The starting design is a 67-residue minibinder modelled against a HEPN AbiU2-like domain-containing protein from Rhizobium.

Target sequence: MPKINPVSLPPLEPMKAEVGNGIAAFSQIESFLALLYAQFMHPAPRALSLLSFDAARHIEIKCRMLKVVGQQCLSGHHLSDFEKLMQRVKRKTEMRNKLAHWHVAHWHKNQPVSSVEEIRQMEPRLIPPYFSSGNLDFSPDQPIGMSELKDFSSGCRKLATDLSAFLTGRAFNAD

Starting binder sequence: REITEEELERIKEAFGIKELIIGDGRILIMNSDPDNPDDFVPIRLPKDPKKTNKLLLELLEEVEKSE

Predicted complex (target, then binder):
């Protein structure tokens, strides 16, 4: 067990928590995608549509399925609105994949470090996973900071709200 | 002066160094919070052995200050 680390650094737990918040917020998007798929598949039984959609394990496949049926069911500005929403889902999916696979660690942009003072200046960042297992590529171009994580969480909640509004809006309730 | 093997072991024990990756660039993975053993600081060491030795001596100095 390590005894006492003489170099004091900011705790990693707040960033780990925000990663969890982001994954949870993205799950709300996934839930609305499933409901949207079931709505497009009407009059197929809702439970059957949801089970079929859930059988696609990868979000990218789910999004492809949803885009195909949406393009068949929608036209005009409703299709345009739907396609804009799906582009936002694609961008959130890219970030969510980083949250799922990257690691929270202390990081400094100027590596290698040459002094303890540079170690003291390190900050929590989300970085690619290959730094710990004998992988010598330790220079991520774009480490993710806390502000980006909070923006991701907030953006996911906004997108979930917009998907919910689309689902209950005029695309499905003409009039 | 050069750091000894005994001094390096003191650094490793004090900082909870879990892994030393050997290659063109050496990486120390140090525990950054004794109350959370999964927290770490990945530190890429300079390729220049003189600069690496200087950093290690600074780390040893921090260990000695905390003792």
């Amino acid at each position: 067990m390590p005894k006492i680390n003489p170099v004091s650094l900011p705790p990693l737990e707040p960033m780990k928590a925000e990663v969890g918040n982001g994954i949870a917020a993205f799950s709300q998007i996934e839930s609305f995608l499933a409901l949207l798929y079931a709505q497009f598949m009407h009059p197929a039984p809702r439970a059957l549509s949801l089970l079929s959609f859930d059988a696609a394990r990868h979000i990218e496949i789910k999004c492809r399925m949803l885009k195909v049926v949406g393009q068949q069911c929608l036209s005009g500005h409703h299709l345009s609105d739907f396609e804009k929403l799906m582009q936002r889902v694609k961008r959130k999916t890219e970030m969510r994949n980083k949250l799922a696979h990257w690691h929270v660690a202390h990081w400094h942009k100027n590596q290698p470090v040459s002094s303890v003072e540079e170690i003291r200046q390190m900050e929590p960042r989300l970085i690619p996973p290959y730094f710990s297992s004998g992988n010598l590529d330790f220079s991520p171009d774009q480490p993710i900071g806390m502000s980006e994580l909070k923006d991701f969480s907030s953006g996911c909640r906004k997108l979930a709200t917009d998907l919910s509004a689309f689902l209950t809006g005029r695309a499905f309730n003409a009039d | 002066r050069e750091i000894t093997e005994e001094e390096l072991e003191r650094i490793k024990e004090a900082f909870g160094i879990k892994e030393l990756i050997i290659g063109d660039g050496r990486i120390l993975i140090m525990n950054s919070d004794p109350d959370n053993p999964d927290d770490f600081v990945p530190i890429r060491l300079p390729k220049d052995p003189k600069k690496t030795n200087k950093l290690l001596l600074e780390l040893l100095e921090e260990v000695e200050k905390s003792e």

The binder lays its third strand along target His106 and the loop from Gln111 to Val113. Its second helix rests on target Ser114 to Val116, and its first helix meets the target's N-terminal segment. Every structure and outcome here comes from comparing computed models, and nothing is measured. Substitutions are always in the binder, and each trial starts from the running best.

## Trial 1: F15M

Q: Phe15, in the first helix, rests against target Pro6 and Val7. Would the F15M variant be preferred over the running best for engaging the target?

A: No; neither is predicted to bind better. Methionine keeps Pro6 and lets go of Val7, while binder Leu55 picks up target Val116. An aromatic ring seems unnecessary here. The starting design remains the running best.

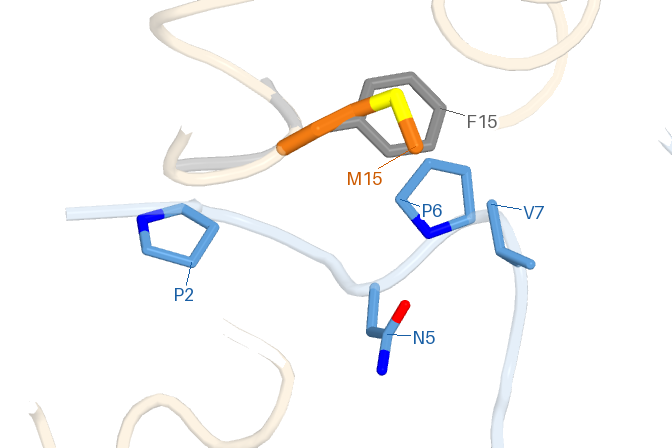
F15M beside target Asn5, Pro6 and Val7, with the old side chain gray, the new one orange and target residues blue. Here and below, any dashes link polar atoms that lie close in one sampled model; the discussion ignores those that don't recur across predictions.

## Trial 2: L55D

Q: Leu55, in the second helix, lies against target Ser114 and Ser115. Does L55D favour binding or disfavour it?

A: It strongly disfavours predicted binding and is dropped. The variant has no reliable pose from which to read contacts. A short, charged side chain probably cannot replace leucine's nonpolar bulk, and would be costly to shield from water.

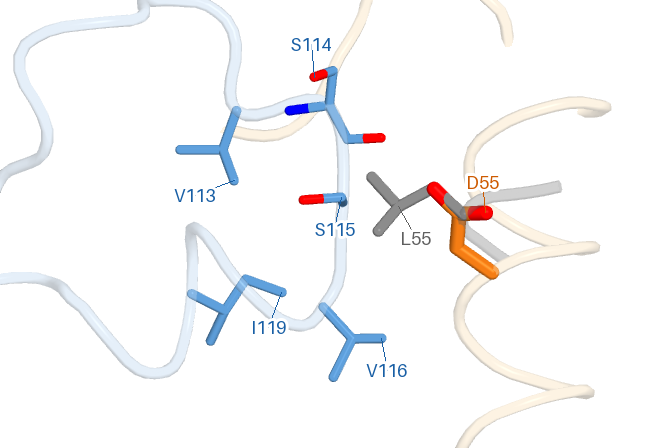
L55D near target Val113, Ser114, Ser115 and Val116.

## Trial 3: V41A

Q: Val41, in the third strand, touches target Leu9, His106 and Met122. Is the V41A variant going to bind the target worse?

A: No, it is predicted to bind far better and becomes the running best. Alanine keeps only His106, but binder Ser32 now reaches that histidine too, and binder Pro42 meets target Trp107 and Ile127. Binder Arg44 loses its hydrogen bond to the target Leu136 backbone. The smaller side chain plausibly lets the strand settle closer.

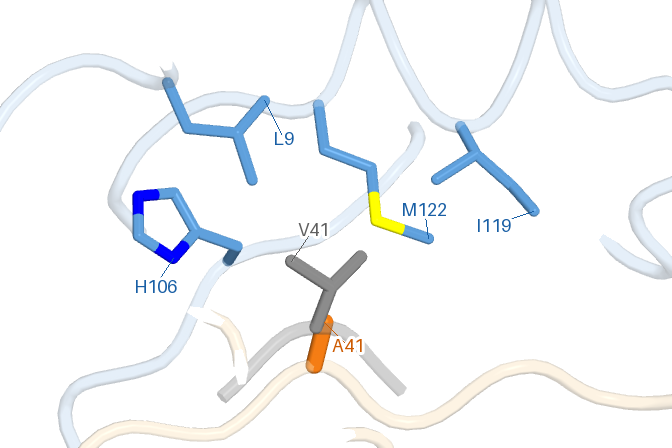
V41A among target Leu9, His106, Ile119 and Met122.

## Trial 4: L20A

Q: In the running best, Leu20 of the first strand leans on target Phe131. Can the L20A variant out-bind the running best?

A: No, it ties in the prediction and is not kept. Alanine makes no lasting target contact, and binder Phe15 slips off target Asn5. Leucine's contact with Phe131 apparently contributes little.

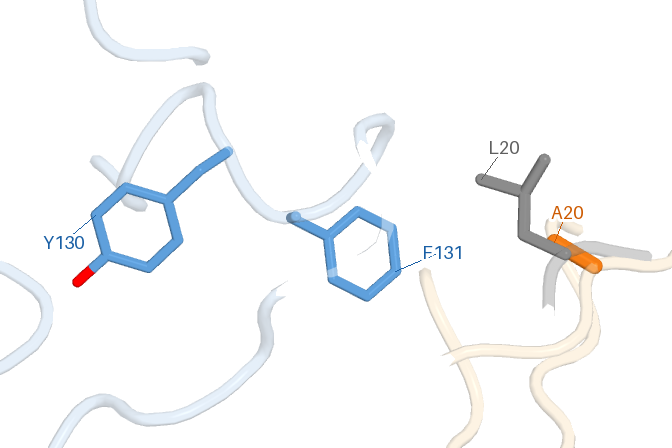
L20A near target Tyr130 and Phe131.

## Trial 5: F15Y, D39Y, V63R

Q: Phe15 touches target Asn5, and Val63 in the second helix grazes target Ile4. The loop residue Asp39 lies on target Leu12, near the like-charged Glu13, and forms a salt bridge with Lys16. Is the variant with F15Y, D39Y and V63R predicted to be the better binder here?

A: No, it is predicted to be far worse and is discarded. Tyr15 adds target Pro6, Arg63 only brushes Ile4 and Pro6, and Tyr39 keeps Leu12 without the salt bridge. Binder Ala41 and Pro42 lose target His106 and Ile127, respectively. The lost charge pair and a loosened strand may both matter, but no single substitution can be blamed.

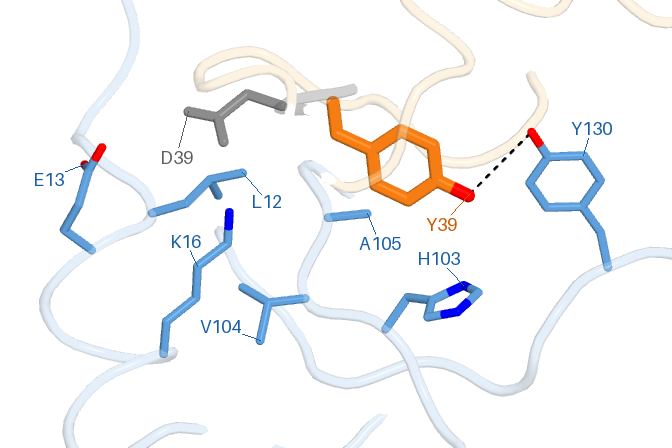
D39Y near target Leu12, Glu13 and Lys16.

## Trial 6: I27A, R44Q, L59P

Q: Ile27 in the second strand touches target Leu136, and Leu59 in the second helix touches target Val116. Arg44 in the third strand makes backbone hydrogen bonds with target Gln111 and Val113, lies along Pro112 and Leu136, and pairs with Asp137. Ranking I27A, R44Q and L59P together against the running best, which binds more strongly?

A: The running best, by a wide predicted margin, so it stays. The model cannot place the variant with confidence. Proline may disrupt the helix, alanine removes nonpolar surface and glutamine removes a charge, but their effects cannot be separated.

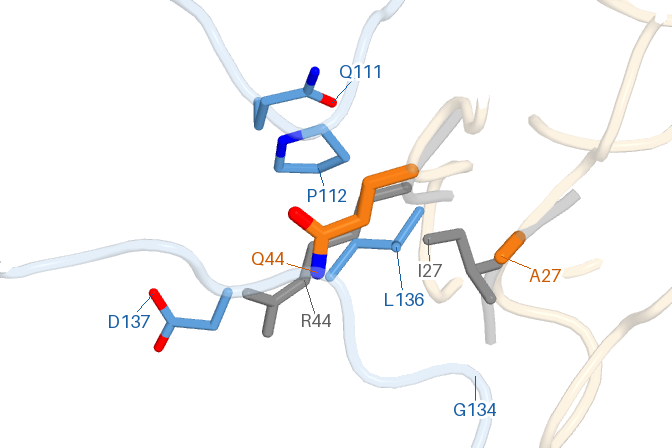
R44Q and I27A near target Gln111, Pro112, Leu136 and Asp137.

## Trial 7: S32T

Q: Ser32, in a loop, touches and hydrogen-bonds to target His106. Would the S32T variant be preferred for engaging the target?

A: Yes, it is predicted to bind better and becomes the running best. Threonine keeps both interactions, reaches target Leu9 and makes a backbone hydrogen bond with target Asn5. Binder Ala14 also pairs backbones with target Ile4, while binder Phe15 leaves Asn5. The added methyl group probably fills space while the hydroxyl goes on serving the histidine.

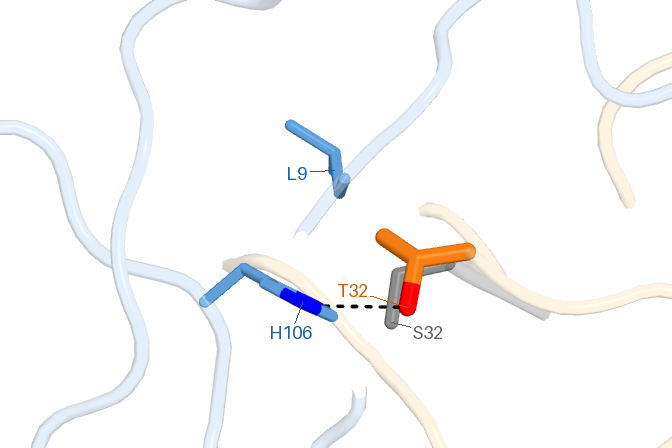
S32T beside target Leu9 and His106.

## Trial 8: D24N, A41V, S66A

Q: The loop residue Asp24 has no regular target partner, Ala41 touches target His106 and Met122, and Ser66 in the second helix touches target Ile4. Do D24N, A41V and S66A together favour binding or disfavour it?

A: They heavily disfavour it in the model, and none is kept. Asn24 stays clear of the target, Val41 holds only His106, and Ala66 shifts to target Pro6. The backbone hydrogen bonds to target Ile4 and Asn5 disappear. Valine's return is the likeliest cause given trial 3, though it is not isolated here.

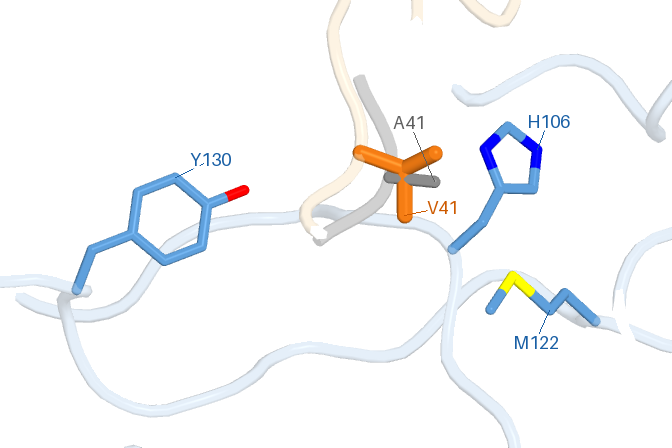
A41V near target His106, Met122 and Tyr130.

## Trial 9: F15L, P42L, R44I

Q: Phe15 rests on target Pro6, and Pro42 on target Trp107 and Ile127. Arg44 lies along target Gln111, Pro112 and Leu136, with hydrogen bonds to Gln111, Val113 and Leu136. Is the variant with F15L, P42L and R44I going to bind worse?

A: No, better by prediction, and all three are carried forward. Leu15 touches target Ile4. Leu42 adds target Phe131 and a backbone hydrogen bond with His106, while Ile44 trades Leu136 for Trp107 and keeps the bonds to Gln111 and Val113. Unlike proline, leucine has a backbone NH to donate, and both new strand residues suit these nonpolar surroundings. That may explain the gain, but the credit belongs to the set.

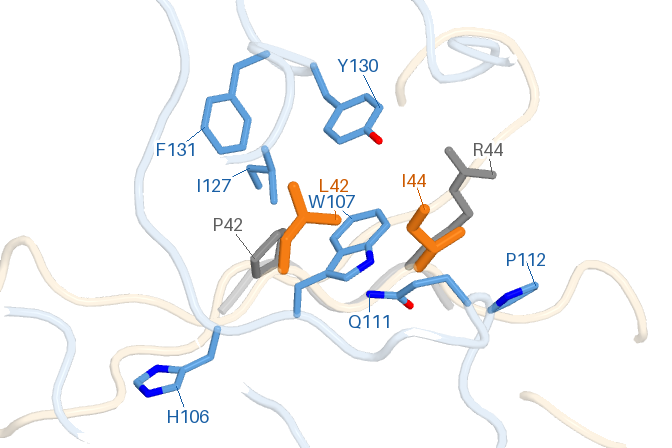
R44I and P42L among target His106, Trp107, Gln111, Pro112, Ile127 and Phe131.

## Trial 10: P34D

Q: Pro34, in a loop, just brushes target Lys3. Can the P34D variant out-bind the running best?

A: No, the predictions are level, and proline stays. Aspartate also only skims Lys3. Opposite charges could attract, but no salt bridge forms in the model.

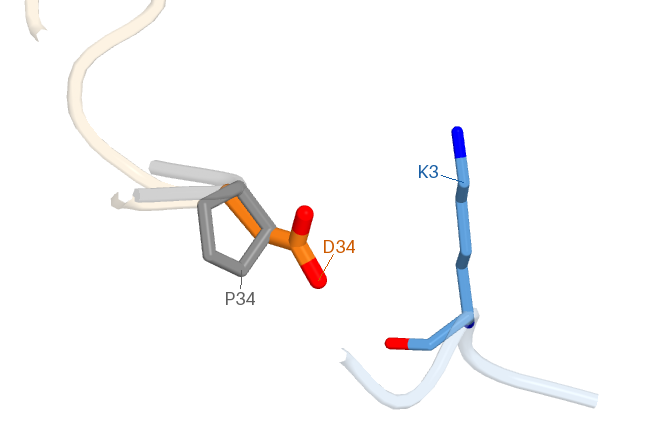
P34D near target Lys3.

## Trial 11: N31Q

Q: Asn31, in the second strand, makes glancing contact with target Lys3. Is the N31Q variant predicted to be the better binder?

A: No, it is predicted to be comparable and is set aside. The longer amide finds no consistent partner. Binder Ile44 gains target Leu136, and binder Asp33 and Asp39 are no longer close to target Glu13, without evident benefit.

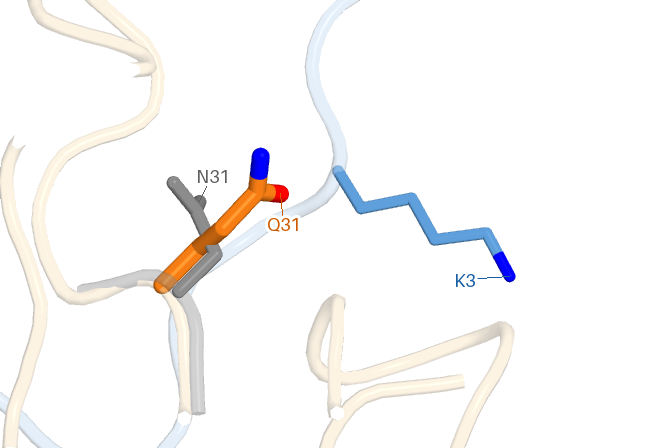
N31Q near target Lys3.

## Trial 12: L42E

Q: Leu42 sits against target Trp107, Ile127 and Phe131, with backbone hydrogen bonds to His106 and Gln111. Ranking L42E against the running best, which binds more strongly?

A: The running best is predicted to be stronger, so leucine stays. Glutamate keeps the backbone bonds and Trp107, and adds a hydrogen bond to target His103, but loses Ile127 and Phe131. The new polar contact apparently cannot repay the lost hydrophobic packing.

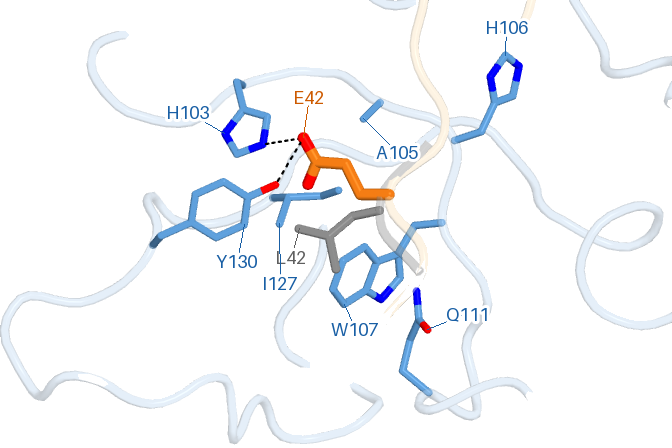
L42E among target His103, His106, Trp107 and Ile127.

## Trial 13: D35N

Q: Asp35, in a loop, makes no sustained contact with the target. Would the D35N variant be preferred over the running best?

A: No; neither is expected to bind better, and aspartate is retained. Asparagine is just as detached, so the charge here probably matters little. The small shifts of trial 11 recur, again without a gain.

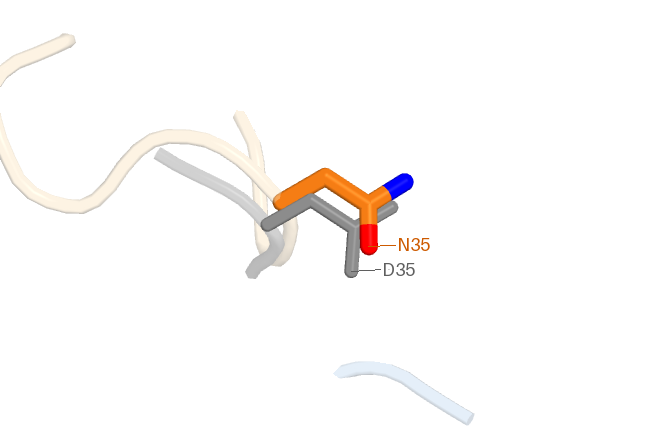
D35N, with no target residue near enough to be drawn.

## Trial 14: S66A

Q: In the running best, Ser66 near the binder's C-terminus has no stable target contact. Does S66A alone favour binding or disfavour it?

A: Neither, the prediction suggests, so it is not adopted. Alanine touches target Ile4, while binder Ile43 loses target Met122. This indifference hints that S66A was not the main problem in trial 8.

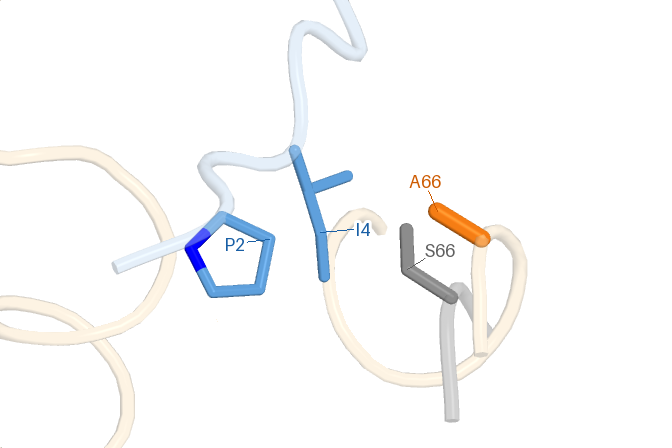
S66A near target Pro2 and Ile4.

## Trial 15: P34E

Q: Pro34 still only grazes target Lys3. Is the P34E variant going to bind the target worse?

A: No, about equally in the model, and the running best is unchanged. Glutamate reaches further than aspartate, lying against Lys3 and hydrogen-bonding to its backbone. Such a bond, probably exposed to water near the end of the target chain, may be worth little.

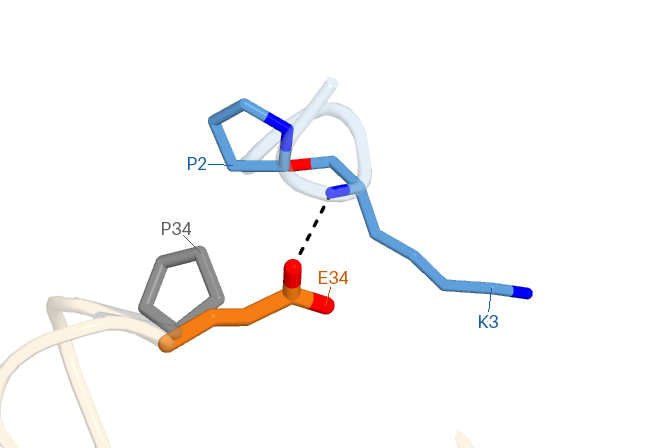
P34E beside target Pro2 and Lys3.

## Trial 16: L55E

Q: Leu55 now covers target Val113, Ser114, Ser115 and Val116. Can the L55E variant out-bind the running best?

A: No, it falls far short in the prediction and is dropped. As with aspartate, no trustworthy pose emerges. Extra length does not rescue the acid, which suggests that this position needs nonpolar packing and tolerates negative charge poorly.

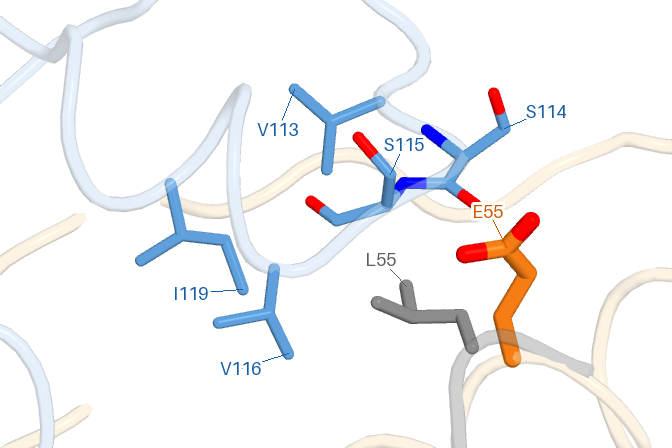
L55E, laid onto the earlier design's pose, near target Val113, Ser114, Ser115 and Val116.

## Trial 17: D39N, I44R, S66A

Q: Asp39 touches target Leu12 and pairs with Lys16, close to Glu13. Ile44 lies against target Trp107, Gln111 and Pro112, with backbone bonds to Gln111 and Val113, and Ser66 is free. Is the variant with D39N, I44R and S66A predicted to be the better binder?

A: No, it is predicted to be worse and is not kept. Asn39 swaps the salt bridge for hydrogen bonds to Glu13 and Lys16, and Ala66 touches target Ile4. Arg44 gains a salt bridge with target Asp137 and hydrogen bonds to Asn110 and Leu136, but loses Trp107 and Gln111. Since S66A alone is neutral, the cost probably comes from position 39, position 44 or both.

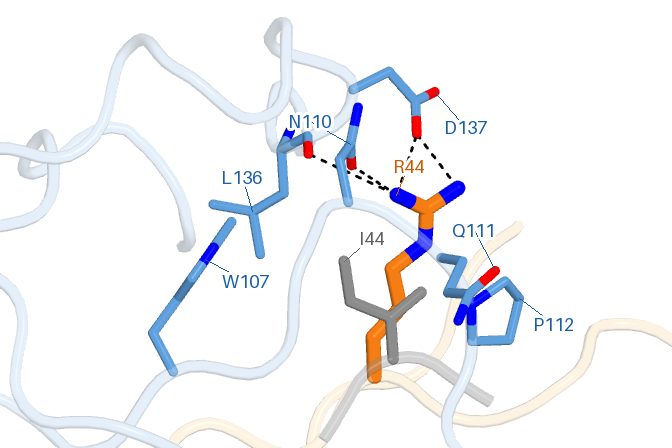
I44R among target Trp107, Asn110, Gln111, Pro112, Leu136 and Asp137.

## Trial 18: N31R

Q: Asn31 remains in faint contact with target Lys3. Ranking N31R against the running best, which binds more strongly?

A: Neither; they look equivalent in the prediction, and asparagine stays. Arginine merely brushes target Ile4. Together with N31Q, this suggests a peripheral side chain with little influence.

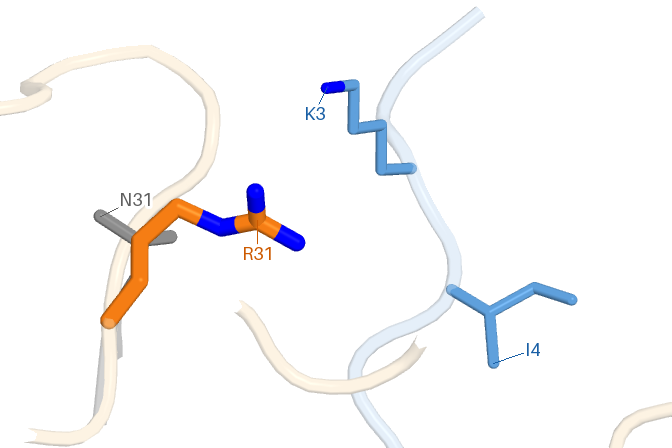
N31R near target Lys3 and Ile4.

## What this target wants

The best design overall is that of trial 9, carrying F15L, S32T, V41A, P42L and R44I. Its interface is modelled with confidence, and it is predicted to bind far better than the start.

Final binder sequence: REITEEELERIKEALGIKELIIGDGRILIMNTDPDNPDDFALIILPKDPKKTNKLLLELLEEVEKSE

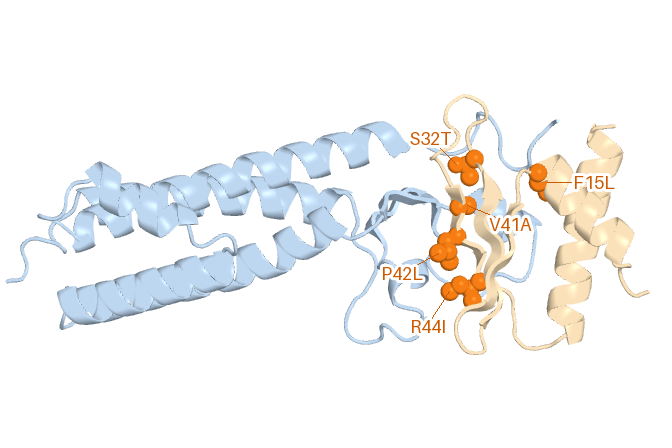
The final complex, with the target pale blue, the binder pale orange and the side chains that differ from the start as orange spheres.

The predictions favour a third strand that fits closely and makes backbone hydrogen bonds with target His106, Gln111 and Val113. Binder position 41 does better with alanine than valine, and position 42 with leucine than glutamate against target Trp107, Ile127 and Phe131. Isoleucine at 44 and aspartate at 39, facing target Lys16, belong to the best design, though neither is tested alone. Threonine at 32 offers both a hydroxyl for target His106 and a methyl for packing near Leu9.

On the second helix, the models favour keeping Leu55 over target Val113 to Val116. Binder Leu59 and Glu62 also touch Val116, and Glu62 pairs with target Arg120, but their individual worth is untested. Single substitutions at binder positions 15, 20, 31, 34, 35 and 66 make little predicted difference. The things to avoid are acids at 55 or 42, extra bulk at 41 and, less certainly, proline within the second helix.